User: The target is a catabolite repression HPr-like protein/phosphocarrier protein from Salipaludibacillus, possibly a single domain of it, and the binder is a nanobody.

Target sequence: MEKKLMFCIPKGGFTVRESLEFVNFNSSFECEVSVVKNNRTINAKSILGTLSLLSTSKSGEELMIHLNGEDAEYASQQIARFIDKKITKANSKLDFSKPVESWL

Starting nanobody: QVQLQESGGGLVQAGGSLRLSCAASGSLSNFLSVGWYRQAPGKQRELVAVIFELGTNYADSVKGRFTISRDNAKNTVYLQMDSLRPEDTAVYYCNAQLFTVNGEKYWGQGTQVTVSS

Here is the predicted structure of the unmutated complex.
């Protein structure tokens, strides 16, 4: 099964911690996970490749995540939520004091 | 250096529930992830659930029945196990991965879960 999802690099980009977390989260799925930027394809389970790509990506740049494998549908949903939480956290200057459950 | 203490295992009838706890000796912010693995007799250790700051993942066999969560104030990660089946019988291990490029991993001693039919 093949899935694709698109997102723009949020304001502030990805920190080193966030990039390492992203790589390790991707690695917890069985499917292949790739990041595609400017016709370059990087294994999103590779620490060095992904860290290099994310560290050189600027706010507003588009990235595609390409998934291929049996759990691709599930993984795409979980990765989209991961990115959504990152975007919300980065853009939300208003209220980090809210309980986590109110964000569900 | 990092210590992980599991608790909450035991004997339960099929359909029952257990909650496992993994208490860490330091702040959970020191870890990239914390997870639960299990090993049944004659099988390899397998991932059950893992929690990151921004995401969770579960093995197919436990999706919808098990829930991983964390309490940063108590430096503890939980595995709520509902609708338990005999095939969930195993030793459950807590695993934490450090926030470093090398990703050092630490394991607890394990806790036995036995589900009788």
């Amino acid at each position: 099964m093949e899935k694709k999802l698109m997102f723009c690099i949020p304001k502030g980009g990805f920190t080193v911690r966030e990039s390492l977390e992203f790589v390790n989260f991707n690695s917890s799925f069985e499917c292949e996970v790739s990041v595609v930027k400017n016709n370059r394809t990087i294994n999103a389970k590779s620490i060095l490749g992904t860290l290099s790509l994310l560290s050189t990506s600027k706010s507003g740049e588009e990235l595609m995540i390409h998934l291929n494998g049996e759990d691709a549908e599930y993984a795409s949903q979980q990765i989209a939520r991961f990115i959504d939480k990152k975007i919300t956290k980065a853009n939300s200057k208003l209220d980090f004091s809210k309980p986590v459950e109110s964000w569900l | 250096q990092v210590q992980l203490q599991e608790s909450g295992g035991g004997l339960v009838q099929a359909g029952g529930s257990l909650r496992l706890s993994c208490a860490a000796s330091g702040s959970l912010s020191n870890f990239l992830s914390v997870g639960w693995y299990r090993q049944a007799p004659g099988k390899q250790r397998e991932l059950v659930a893992v929690i990151f700051e921004l995401g969770t993942n579960y093995a197919d066999s436990v999706k919808g029945r098990f829930t991983i969560s964390r309490d940063n104030a108590k430096n503890t990660v939980y595995l709520q196990m509902d609708s338990l089946r005999p095939e969930d019988t195993a030793v459950y291990y807590c695993n934490a991965q450090l926030f470093t490029v090398n990703g050092e991993k630490y394991w607890g001693q394990g806790t036995q879960v036995t589900v009788s039919s």

What is the site like?

Advisor: It is mostly helical. The target offers hydrophobic side chains, including L20, F25 and F82, among polar N24 and S28 and charged R17, E21, K85, K86 and K89. All three nanobody CDR loops reach it. Numbering runs sequentially along each chain, without an antibody scheme. All structures and binding effects here are computed predictions rather than measurements.

User: What does F99A do in the binder's CDR3?

Advisor: Predicted affinity is much higher, and this mutant becomes the template, the design that further substitutions build on. F99 rests against target R17 and L20, whereas alanine only grazes R17. Binder E53 also loses its salt bridge to target R17, and binder L54 its packing on target E21. Lost contacts don't explain a gain, though the ring may fit awkwardly.

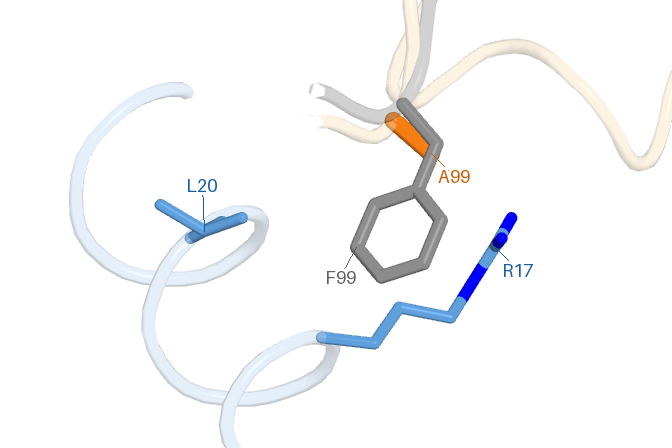
F99A beside target R17 and L20, with the old side chain gray, the new one orange and target residues blue. The close-ups each come from a single predicted structure, whose polar contacts are dashed; the discussion ignores those that don't recur across predictions.

User: How about F52Y/L54N in CDR2?

Advisor: It ranks far lower, so the template stays. Binder F52 lies against target E21, N24 and F25, and binder L54 against target F82, K85 and K86. The mutant has no reliable pose. Added polarity may disturb this packing, but neither substitution can be blamed separately.

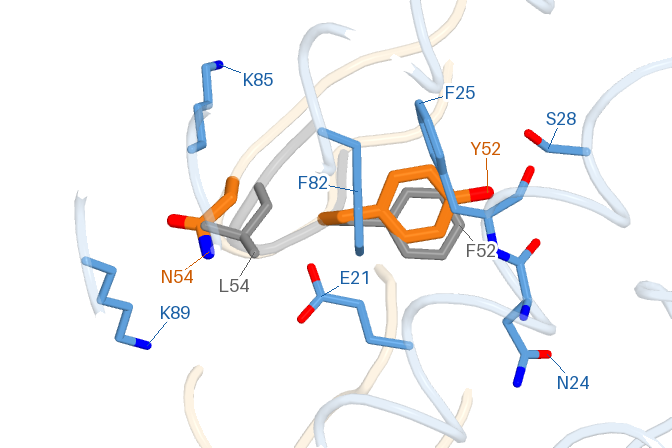
F52Y/L54N laid onto the template's pose, near target E21, N24, F25 and F82.

User: And L32I in CDR1?

Advisor: It is predicted to be advantageous and joins the template. Both side chains pack against target L20, E21 and N24. Isoleucine branches closer to the backbone and may fit this patch better, although the unchanged partners don't establish why.

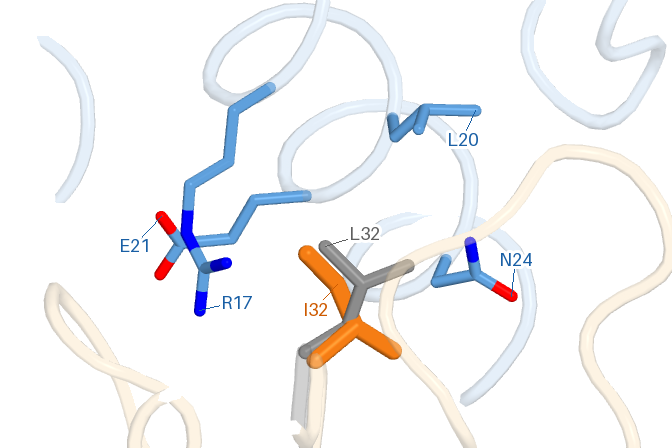
L32I with target R17, L20, E21 and N24.

User: What happens with E53S?

Advisor: This is expected to be a much weaker binder and is dropped. Binder E53 forms a salt bridge with target K89 while sitting near the like-charged target E21. Serine keeps the backbone hydrogen bond to E21 and adds another hydrogen bond there, but the bridge disappears, as does the packing of binder F52 on target S28. The charge pairing seems to outweigh the repulsion.

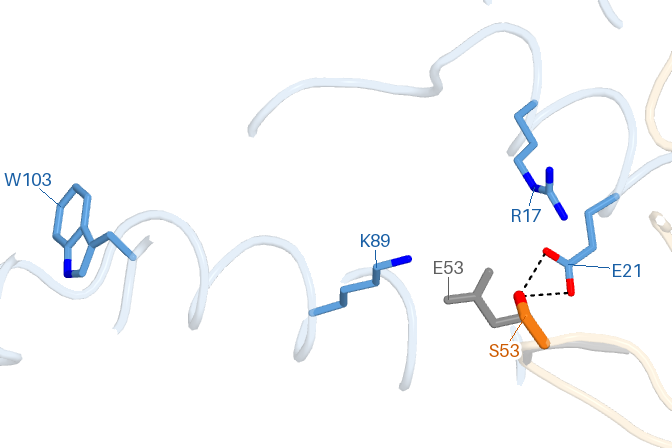
E53S with target R17, E21, K89 and W103.

User: What about G55W?

Advisor: It is predicted to be very damaging, so glycine stays. G55 only brushes target F25 and F82, and the mutant cannot be placed with confidence. Tryptophan may be too bulky, or the loop may need glycine's backbone freedom.

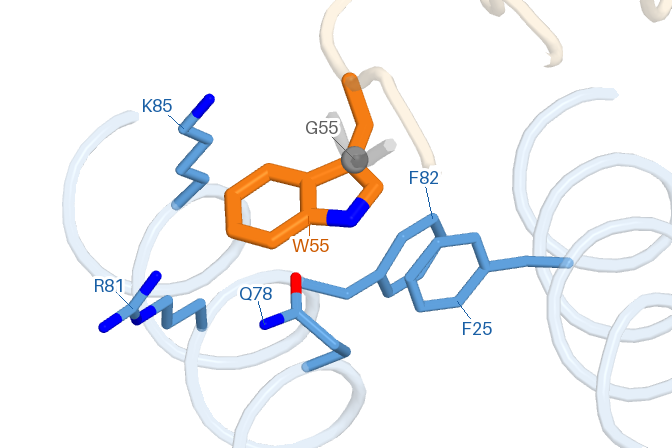
G55W with target F25, Q78, R81, F82 and K85.

User: How does I32N fare?

Advisor: It ranks far below the template. Isoleucine covers target L20, E21 and N24, while asparagine yields no dependable pose. A polar amide is plausibly a poor replacement for hydrocarbon against L20 and the carbon portions of its neighbours.

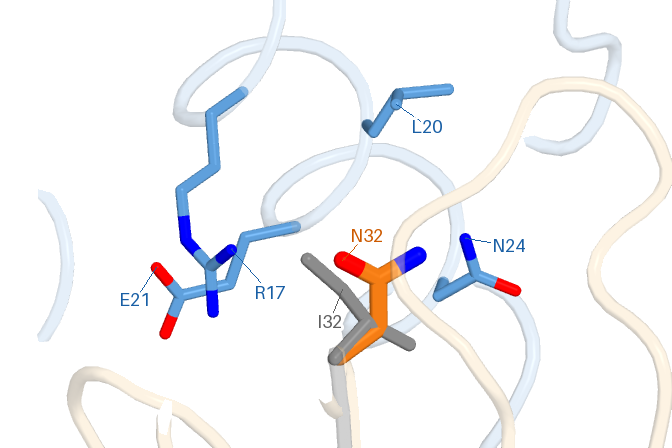
I32N laid onto the template's pose, near target R17, L20, E21 and N24.

User: And F52W/E53Y?

Advisor: Predicted affinity is far lower, and neither is kept. In the template, F52 meets target E21, N24, F25 and S28, and binder E53 pairs with target K89. The mutant's placement is uncertain. Larger rings, the missing charge or both could be responsible.

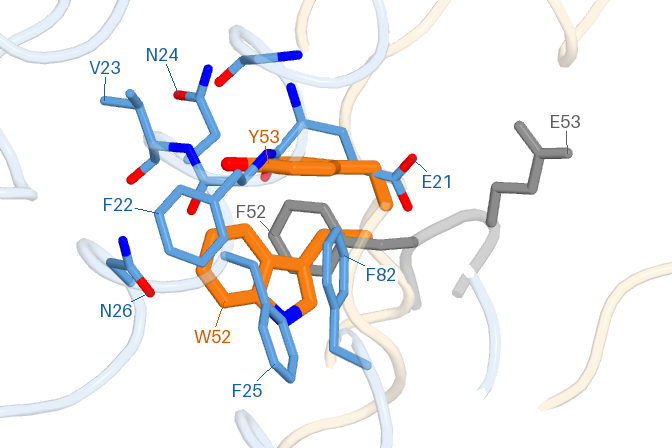
F52W/E53Y laid onto the template's pose, near target E21, N24, F25 and F82.

User: What does L54Y do?

Advisor: It ranks much lower, so leucine remains. In this template L54 packs against target E21, F82 and K86. Tyrosine retains the backbone hydrogen bond to E21 and contacts target F82, K85 and K86, but no longer packs on E21. A flat, rigid ring may suit this space less well than an aliphatic chain.

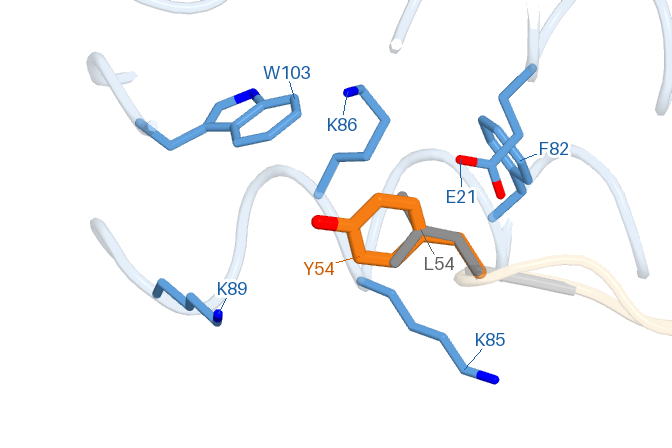
L54Y with target E21, F82, K85, K86 and K89.

User: What about F52V?

Advisor: It is expected to be a far weaker binder and is set aside. Where the ring spans target E21, N24, F25 and S28, valine reaches only F25. Binder E53 and L54 both lose their backbone hydrogen bonds to target E21, suggesting that the ring helps position CDR2. New packing of binder S33 on target N24 and binder L47 on target S28 does not compensate.

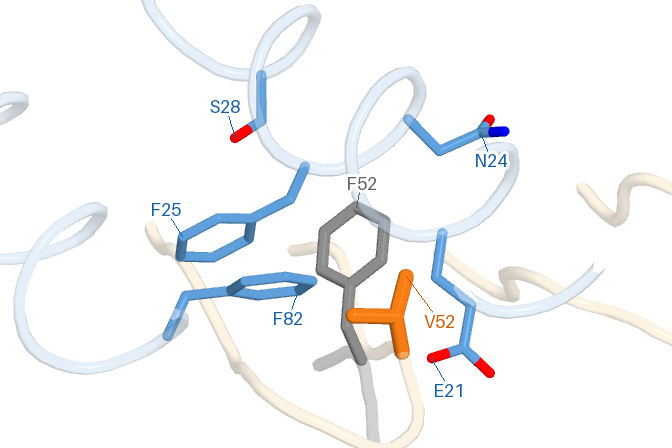
F52V with target E21, N24, F25, S28 and F82.

User: How does V101G in CDR3 compare?

Advisor: Predicted affinity is lower, and the template is unchanged. Valine lightly touches target L20 and I47, while glycine makes no consistent contact. Even this marginal hydrophobic cover may help, or glycine may loosen the loop.

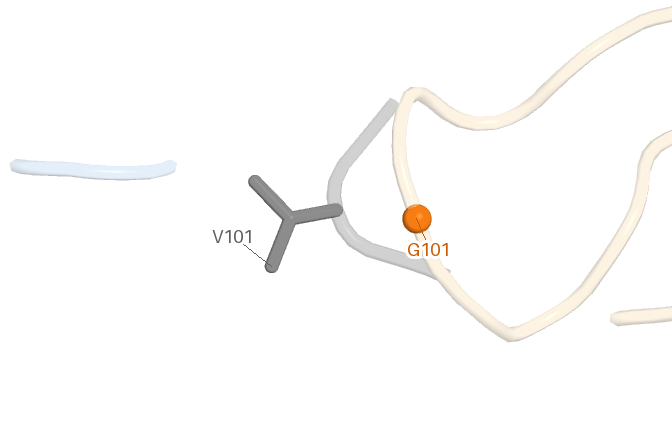
V101G, with the earlier binder laid onto the mutant's pose and no target residue close enough to draw.

User: And I32M?

Advisor: It ranks lower, so isoleucine stays. Methionine still packs on target L20 and N24 but gives up E21. It costs less than asparagine, which suggests that hydrophobicity matters here and that a compact, branched shape adds something more.

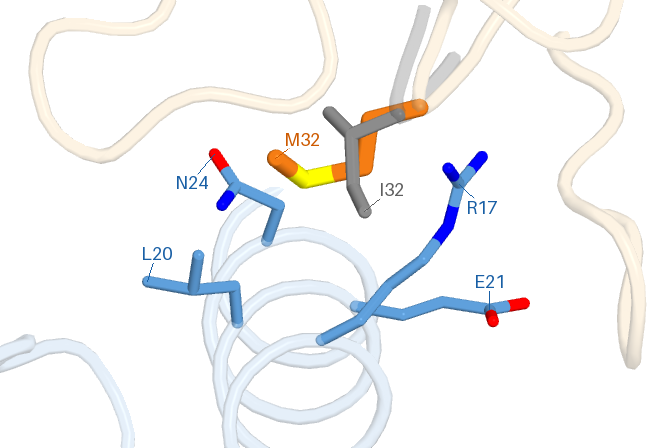
I32M with target R17, L20, E21 and N24.

User: What happens with T56I/V101I?

Advisor: The pair is predicted to be advantageous, and both enter the template alongside L32I/F99A. Before and after, binder position 56 only skims target F25, Y74 and Q78, and position 101 skims target L20 and I47. Binder Y58 gains a backbone hydrogen bond to target Y74. The added hydrocarbon may subtly reseat the loops, but neither substitution can take the credit alone.

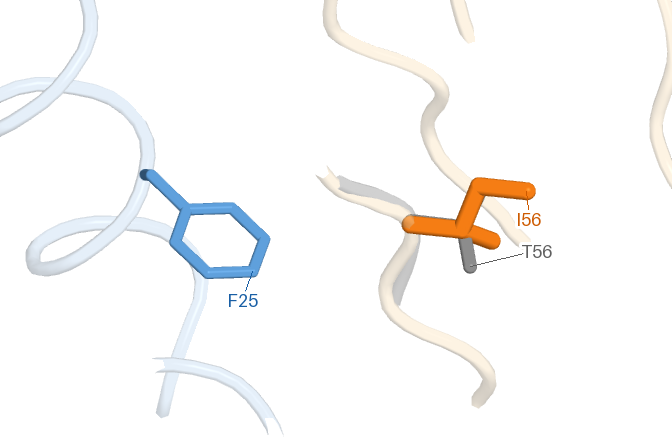
T56I beside target F25.

User: How about E53H?

Advisor: Predicted affinity is far below the new template's, so glutamate stays. E53 makes a backbone hydrogen bond to target E21 and a salt bridge to target K89, while the histidine mutant has no trustworthy pose. As with serine, losing the negative charge is a plausible cause.

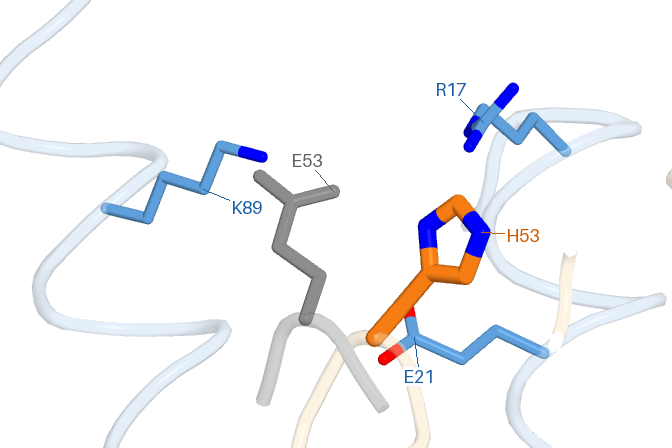
E53H laid onto the template's pose, near target R17, E21 and K89.

User: And E53D?

Advisor: It is predicted to be tolerated, ranking about level, and the template keeps E53. Aspartate bridges to target R17 instead of K89. It stays near the charge of target E21, keeps that backbone hydrogen bond and now packs there too, while binder I32 gains contact with target R17. Apparently either basic partner can serve an acid here.

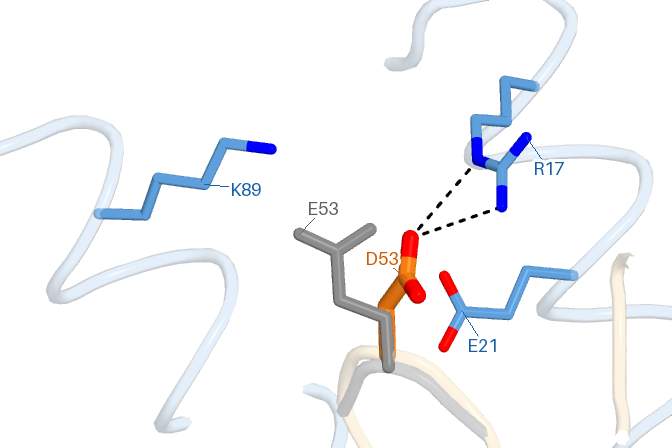
E53D with target R17, E21 and K89.

User: What does L54V do?

Advisor: It is predicted to be strongly damaging and is not kept. Valine preserves the backbone hydrogen bond to target E21 and contact with target F82, K85 and K86. However, it loses leucine's packing on E21, and binder F52 loses contact with target S28. It may be too short to fill the space.

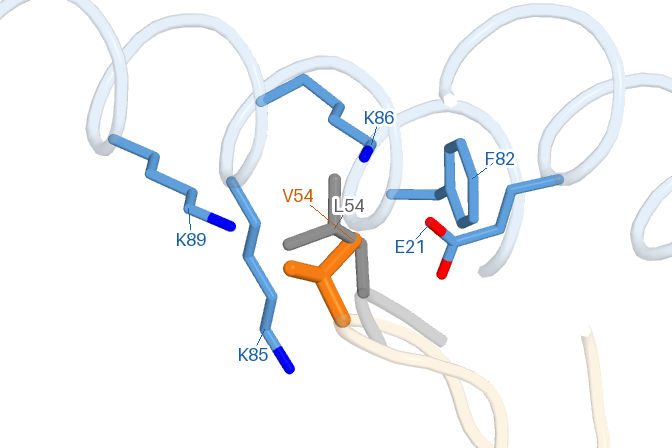
L54V with target E21, F82, K85, K86 and K89.

User: How does L54M compare?

Advisor: Predicted affinity is about unchanged, and leucine stays in the template. Methionine keeps all of leucine's contacts, including the packing on target E21 that tyrosine and valine lose, and also reaches target E18. A sufficiently long, pliable hydrophobic chain seems to suit the surface formed by target F82 and the neighbouring glutamate and lysine stems.

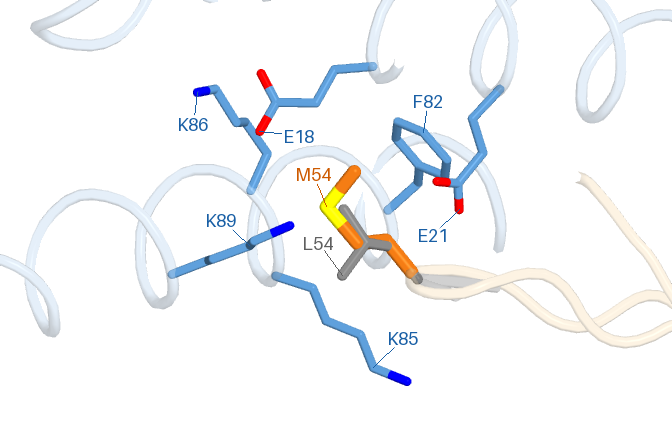
L54M with target E18, E21, F82, K85, K86 and K89.

User: What about I32H/L54R?

Advisor: It ranks far lower, leaving the template as it is. Binder I32 packs around target L20, and binder L54 beside target F82, K85 and K86, but the mutant's binding geometry is unresolved. Histidine brings polarity to a packing position, and arginine could be repelled by the lysines. Their effects cannot be separated.

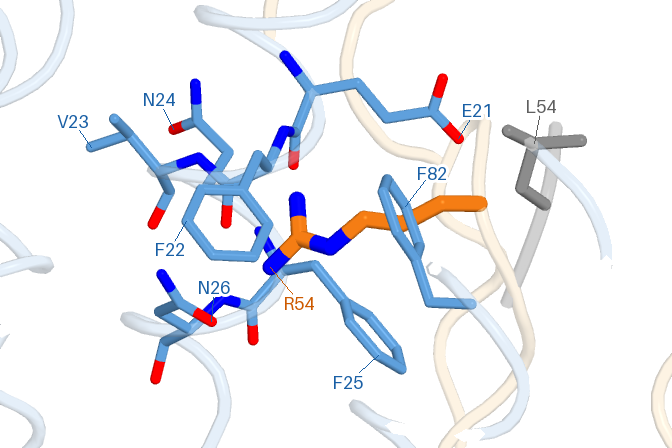
L54R from the double mutant, laid onto the template's pose near target E21, F22, F25 and F82.

User: Which design is best overall?

Advisor: The template carrying L32I/T56I/F99A/V101I. It is expected to be a much stronger binder than the starting nanobody, and its interface is predicted with confidence.

Final sequence: QVQLQESGGGLVQAGGSLRLSCAASGSLSNFISVGWYRQAPGKQRELVAVIFELGINYADSVKGRFTISRDNAKNTVYLQMDSLRPEDTAVYYCNAQLATINGEKYWGQGTQVTVSS

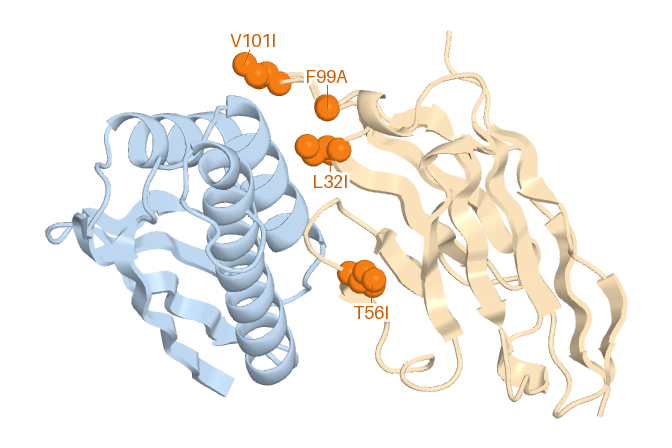
The whole final complex, with the target pale blue, the binder pale orange and side chains that differ from the start as orange spheres.

User: What does this target want from a binder?

Advisor: The predictions favor an interface carried by CDR2 and position 32 of CDR1. Binder position 32 does best with isoleucine against target L20, E21 and N24. Position 52 favors phenylalanine, lying along the helix from target E21 to S28. Position 53 favors glutamate or aspartate, paired with target K89 or R17, and position 54 favors leucine or methionine, spanning target E21, F82 and the nearby lysines.

Modelled hydrogen bonds surround this core: from binder S29 and F31 to target R17, binder N57 to target S28, binder Y58 to target Y74, and binder Q97 to target N24. No substitution tests those binder residues. At the margins, the predictions prefer alanine to phenylalanine at binder position 99, and favor isoleucines at 56 and 101 as a pair.

They disfavor a polar side chain at binder position 32, shrinking 52 to valine, removing the negative charge at 53, valine or tyrosine at 54, tryptophan in place of G55, and glycine at 101. Matching shape and charge appears to matter more than simply touching more of the target.